# Tuning a nanobody against a DUF4325 protein

The target is a DUF4325 domain-containing protein from Lachnospiraceae.

Target sequence: MTIKLKSFVNDAASKTNGLKLKIKLDAALYKKENISVDFEGINKYAFPFFNHSFVLLATPYGFQEIEQIEFLNISEDGMVIYKESMENAKFISELDEKQKRDVERIVNSIFDEK

Starting nanobody, numbered sequentially along the chain: QVQLVESGGGVVQTGDSLMLSCTVSGHTSSVNAVGWFRQTPRKQREFVAAIYLKDDITIYGNSVKGRFTVSRDNAKNMVYLRMNSLKPEDTAVYFCAVRVKKNYYINLPSYYDYWGQGTQVTVSS

Computed backbone of the complex, before any changes:
């Protein structure tokens, strides 16, 4: 299954756009489909997009399964942002509950929700 | 501009304790976090611990949690790494680093703006 981002988002930069992708990915992962995400036409990339899509799905499905998702037409900068988001998420997953809440509070204060 | 100087490295035995110091000077009002990293030959810098200066929230890498403690002295602009129960695998060059810009990634070296020169810690069997 190939998910074309440009068909439903204009960029890969916001929390809102990340959540839209999460819904489509979650449906495909639940059906155990082979997934590709096509970034053709996407010129803006930021951490909130990846943190609210691939990262959120790593808890229920596991990092290894999420990292099997294939990317098409992603820029080098986009790939770096994705890999850093996943590396940070793996680090956070090893923290105790107090540290997770502390980090989440700090992160939320950096990125205001819109 | 922020300048960082580490001190307190040395050679110790397995099971010993050691305290590293990081003196932070210059435009220190812009610093939001101080991190400790370590590096062995042929490896990338590994996150050890960090402290957020606003709230004194501390975060530790899994390999050092329970053994290492980060603290600071606000009056002296110093940050400390106390290392207890040292093991040979803790042998590395230890760096302190500061973040000026806030971001998600406390554990990633690329998001630290200024770095010290490093201090060697060697733990013998």
């Amino acid at each position: 299954m190939t998910i074309k981002l440009k068909s439903f988002v204009n960029d890969a930069a916001s929390k809102t756009n990340g959540l839209k992708l999460k819904i489509k990915l979650d449906a495909a992962l639940y059906k155990k489909e082979n997934i590709s995400v096509d970034f053709e036409g996407i010129n803006k990339y930021a951490f909130p997009f990846f943190n609210h899509s691939f990262v959120l799905l790593a808890t229920p499905y596991g990092f290894q399964e999420i990292e099997q998702i294939e990317f098409l037409n992603i820029s080098e900068d986009g790939m770096v942002i994705y890999k850093e988001s996943m590396e940070n998420a793996k680090f956070i997953s090893e923290l105790d509950e107090k540290q997770k809440r502390d980090v989440e509070r700090i992160v939320n204060s950096i990125f205001d929700e819109k | 501009q922020v300048q960082l100087v580490e001190s307190g490295g040395g050679v110790v035995q397995t099971g010993d304790s050691l305290m590293l110091s990081c003196t932070v000077s210059g435009h220190t009002s812009s610093v939001n976090a101080v991190g400790w990293f370590r590096q062995t030959p042929r490896k990338q810098r590994e996150f050890v611990a960090a402290i957020y200066l606003k709230d004194d929230i501390t975060i530790y890498g899994n390999s050092v949690k329970g053994r290492f403690t980060v603290s600071r002295d606000n009056a002296k602009n110093m940050v400390y790494l106390r290392m207890n129960s040292l093991k040979p695998e803790d042998t590395a060059v230890y760096f302190c680093a500061v973040r000026v810009k806030k971001n998600y990634y406390i554990n990633l070296p690329s998001y630290y703006d200024y770095w010290g020169q490093g201090t060697q810690v060697t733990v013998s069997s």

All structures and binding effects here are computed estimates that have not been tested by experiment.

## CDR2 at target F91 and CDR3 at target E84

The first step changes I to M at position 59, in the nanobody's CDR2, and predicted affinity falls. The isoleucine rests against target F91, Q99 and V103, whereas the methionine variant cannot be placed reliably on the target. Both residues are hydrophobic, so the likely difference is shape, with a compact, branched side chain fitting better than a long, flexible one.

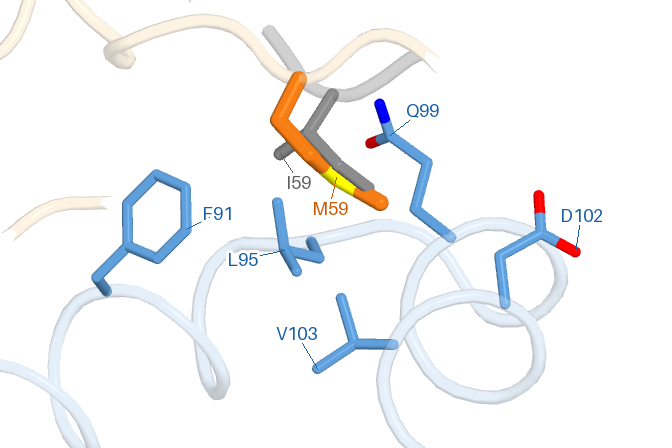
The change of I to M at position 59 near target F91, Q99 and V103, with the old side chain gray, the new one orange and target residues blue. Dashes in these pictures mark polar contacts in a single prediction; some don't hold up in repeat predictions, and the text doesn't count them.

Next come L to Y at position 108 and S to T at position 110, both in CDR3. By the model, this variant is less likely to bind. The leucine lies against target E84 and E87, and the serine only grazes E84. With both enlarged, the binding geometry becomes uncertain. Crowding is plausible, but either change could be responsible.

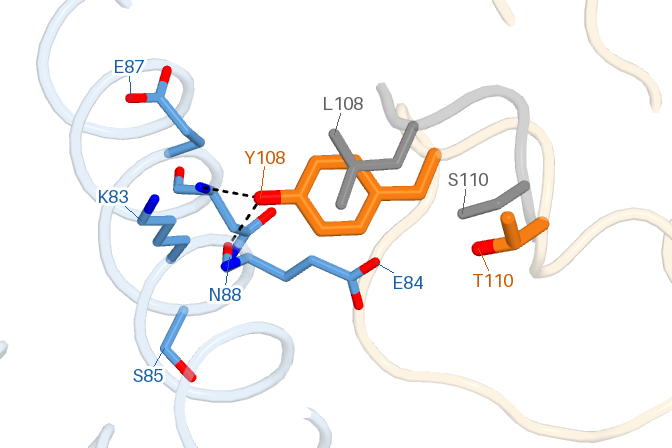
L to Y at position 108 and S to T at position 110, beside target E84, E87 and N88.

Changing Y to Q at position 111, also in CDR3, improves predicted binding. The tyrosine leans on target F47 and E84 and hydrogen-bonds to E84, while the glutamine only brushes them in this model. The contacts do not explain the gain, though a smaller polar residue may let the loop settle more comfortably. This variant becomes the current lead.

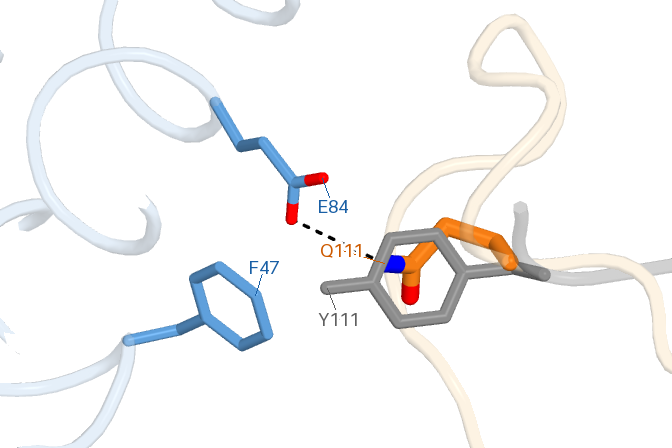
Y to Q at position 111, with target F47 and E84.

## The CDR3 loop and neighboring position 59

The next step combines K to Y at position 102 with L to K at position 108, and predicted affinity falls sharply. In the current lead, nanobody K102 touches target I110 and forms a salt bridge with E113, while nanobody L108 sits against E84 and E87. The variant has no dependable binding mode. Tyrosine cannot keep the salt bridge, and a lysine offered to the glutamates does not rescue the pair of changes.

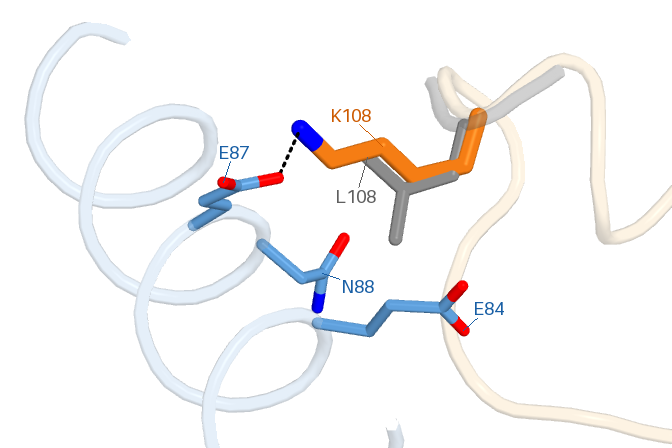
L to K at position 108, beside target E84, E87 and N88.

With Y to L at position 104 and Y to S at position 105, the design comes out behind in the prediction. Nanobody Y104 covers target F47, P48, V107 and F111. Its neighbor Y105 meets target F47, S85 and N88 and hydrogen-bonds to N51. Without these CDR3 rings the model finds no convincing placement, probably because so much packing surface is gone, though their separate shares are unknown.

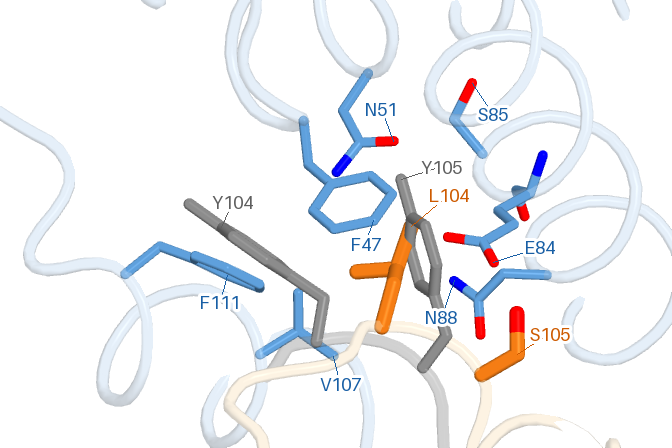
Y to L at position 104 and Y to S at position 105, among target F47, N51, N88, V107 and F111.

Back in CDR2, I to R at position 59 is predicted to destabilize the complex severely. The isoleucine's fit against target F91, Q99 and V103 gives way to an unresolved binding mode. Arginine is long and flexible like methionine, and it also brings a charge into a largely nonpolar patch, which may explain the heavier penalty.

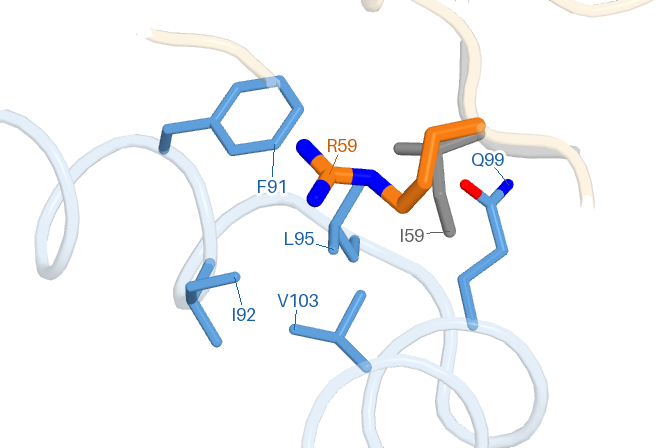
I to R at position 59, with the variant laid onto the earlier design's pose near target F91, I92, L95, Q99 and V103.

Changing Y to F at position 105 leaves predicted binding essentially unchanged. The phenylalanine keeps the contacts with target F47, S85 and N88, and it rests against N51 without the hydrogen bond. Elsewhere, the salt bridge from nanobody K102 to target E113 drops out. The ring appears to matter more than its hydroxyl, but with nothing gained, the current lead keeps tyrosine.

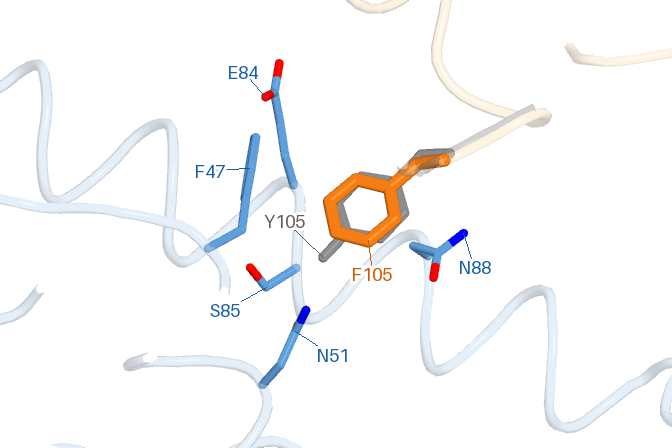
Y to F at position 105, with target F47, N51, S85 and N88.

Pairing K to I at position 102 with L to F at position 108 makes the nanobody much less likely to bind, by the model. No trustworthy pose remains. Isoleucine could suit target I110 but cannot pair with E113 as the lysine does, and phenylalanine adds bulk against target E84 and E87. This is the second large loss involving both positions, and again their effects cannot be separated.

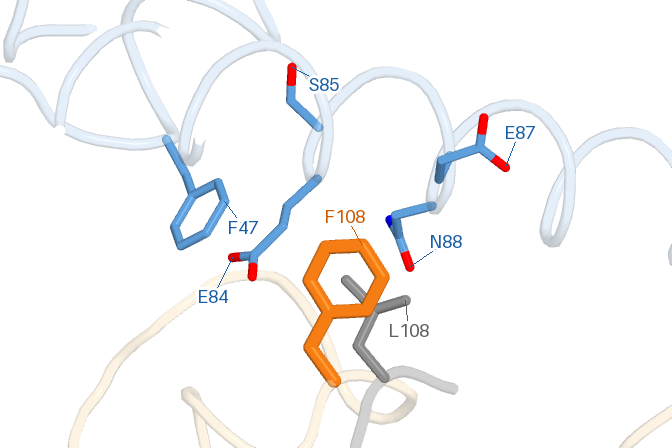
L to F at position 108, near target F47, E84, E87 and N88.

## The edges at target S109 and N88

The following step makes D to E at position 55, in CDR2, and I to T at position 106, in CDR3. Predicted affinity rises. The aspartate has no consistent partner, but glutamate, one methylene longer, reaches target I106 and S109 and hydrogen-bonds to the serine. At nanobody position 106, a glancing contact shifts from target F91 to N88, and elsewhere nanobody Y104 leaves target F111. The added reach is an appealing explanation, although it is not tested alone. Both changes enter the current lead.

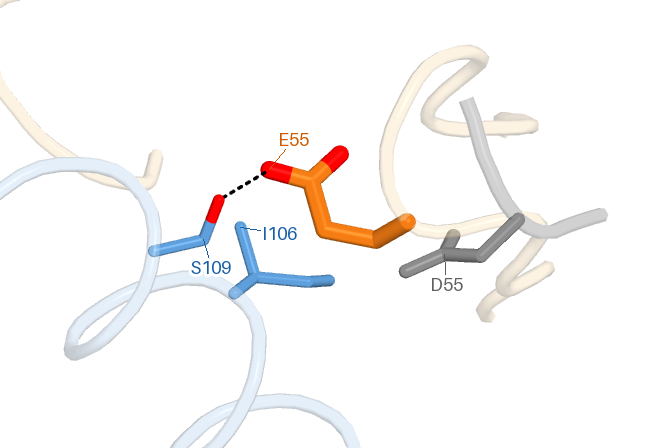
D to E at position 55, with target I106 and S109.

Predicted binding is reduced by N to G at position 107. This CDR3 asparagine lies against target F91 and makes a backbone hydrogen bond to N88, whereas glycine keeps only a faint touch on F91. Nanobody E55 also loses its hold on target S109. Removing the side chain probably both costs packing and loosens the loop, which could explain why even a backbone bond disappears.

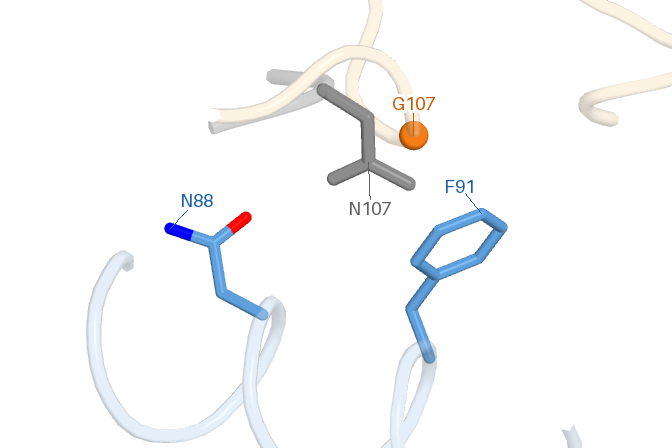
N to G at position 107, with target N88 and F91.

With L to T at position 108, predicted affinity holds about level. Threonine keeps target E84 but no longer reaches E87. Meanwhile nanobody Y104 gains packing and a hydrogen bond with target N51, and nanobody Y105 reaches V107, perhaps offsetting the loss. The position evidently tolerates a smaller side chain, and the current lead retains leucine.

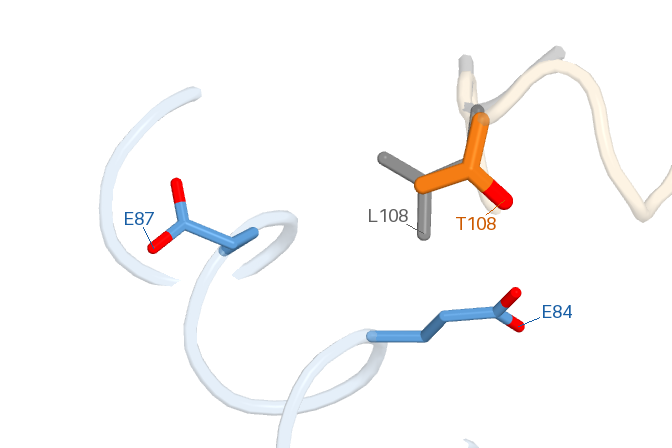
L to T at position 108, beside target E84 and E87.

Changing K to E at position 54, in CDR2, together with T to H at position 106 puts the design far behind in the prediction. The lysine only skims target S109 and the threonine only skims N88, so lost contacts hardly account for a variant that cannot be docked with confidence. The new glutamate may be repelled by nearby target E113, or the histidine may crowd the region around N88.

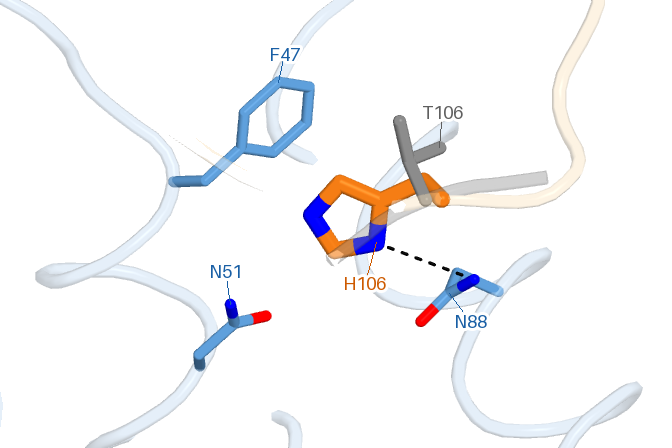
T to H at position 106, near target F47, N51 and N88.

## Along the target helix from D102 to E113

The next change is I to V at position 57, in CDR2, and predicted affinity falls. Isoleucine spans target D102, R105 and I106, while the shorter valine misses R105. Farther off, nanobody L108 loses target E87, and nanobody Q111 loses a hydrogen bond it makes to E84 in the current lead. A small gap here may shift how the whole nanobody sits.

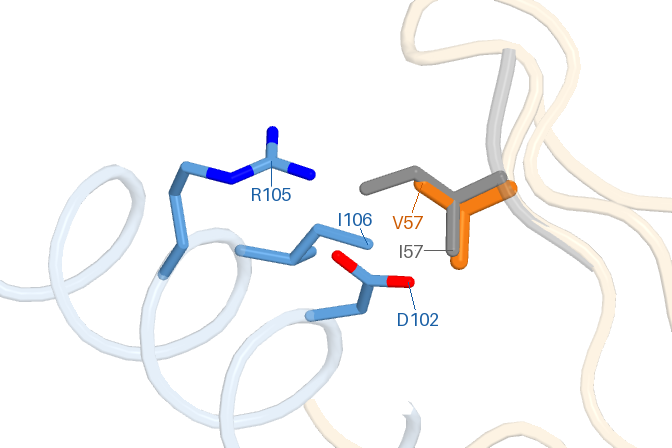
I to V at position 57, with target D102, R105 and I106.

I to L at position 57 is also predicted to destabilize the complex. Leucine likewise keeps target D102 and I106 but misses R105, and renewed contact between nanobody Y104 and target F111 does not compensate. Since leucine matches isoleucine in size, the two steps suggest that this site needs both isoleucine's length and its branching pattern.

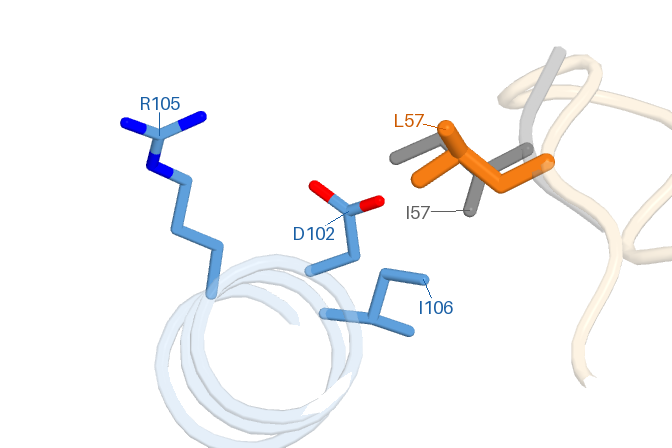
I to L at position 57, with target D102, R105 and I106.

Then come Y to F at position 52, in CDR2, and R to M at position 99, in CDR3. Predicted binding is greatly improved. The local contacts say little about why: either ring sits on target I106, and neither residue at position 99 steadily touches the target. The visible shift is in nanobody Y104, which leaves target F47 for I92, V107 and F111, while nanobody Q111 gives up its hydrogen bond to E84. Shedding a hydroxyl and a charge may let the loops seat better on this hydrophobic surface, but neither change can be credited alone. The current lead takes both.

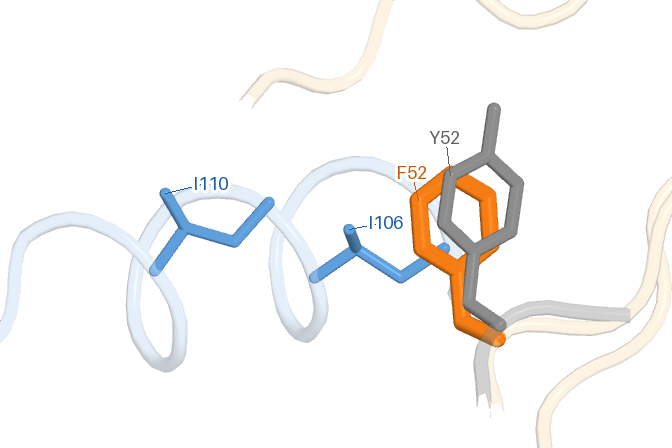
Y to F at position 52, with target I106 and I110.

With K to R at position 102, the design comes out ahead in the prediction and the change is kept. By now the lysine makes only slight contact with target I110. Arginine lies along I110, hydrogen-bonds to S109 and forms a salt bridge with E113, probably helped by its longer reach and broad charged tip. Nanobody K54 also pairs with target E113, which may offset the like charge of nanobody E55 now close by. Nanobody Y104 again loses target F111.

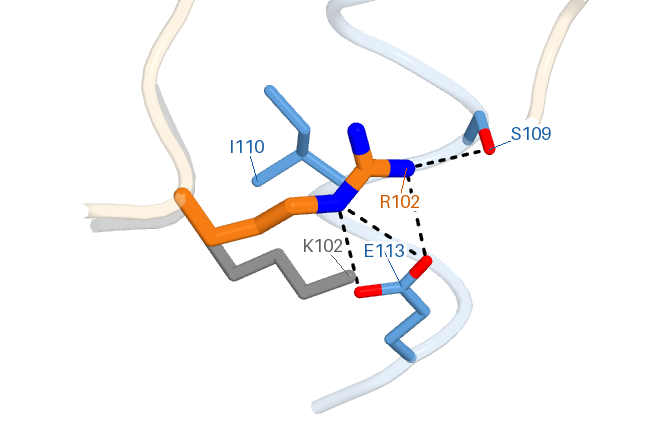
K to R at position 102, with target S109, I110 and E113.

## The complex as a whole

The best design overall carries F52, E55, M99, R102, T106 and Q111. It is predicted to bind far better than the starting nanobody, and its interface is modeled with confidence.

Final sequence: QVQLVESGGGVVQTGDSLMLSCTVSGHTSSVNAVGWFRQTPRKQREFVAAIFLKEDITIYGNSVKGRFTVSRDNAKNMVYLRMNSLKPEDTAVYFCAVMVKRNYYTNLPSQYDYWGQGTQVTVSS

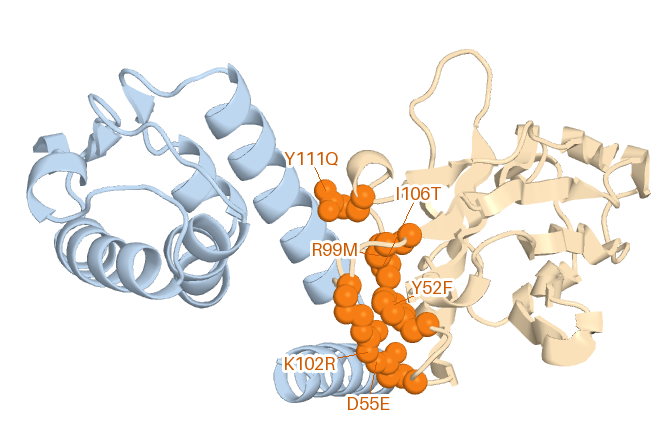
The whole final complex, with the target pale blue, the nanobody pale orange and the side chains that differ from the start as orange spheres.

## What this target wants

The predictions favor closely fitted hydrophobic side chains on the target's helical surface around F91, V103, I106, V107 and I110. On the nanobody, that means isoleucine at 57 and 59, phenylalanine at 52 together with methionine at 99, and aromatic rings at 104 and 105, where the hydroxyl at 105 appears optional. Nanobody N107 and framework F47 add packing on target F91.

Around that core, the models prefer polar residues with enough reach. Arginine at 102 and lysine at 54 meet target E113, glutamate at 55 (introduced with threonine at 106) meets S109, and framework K65 pairs with D96. Near target E84, glutamine is favored over tyrosine at 111, and either leucine or threonine serves at 108.

The predictions argue against long or charged residues at 59, even conservative swaps at 57, glycine at 107, and removing the rings at 104 and 105 together. On the weaker evidence of paired changes, they also disfavor losing the positive charge at 102 or 54, placing an aromatic residue or lysine at 108, and placing histidine at 106.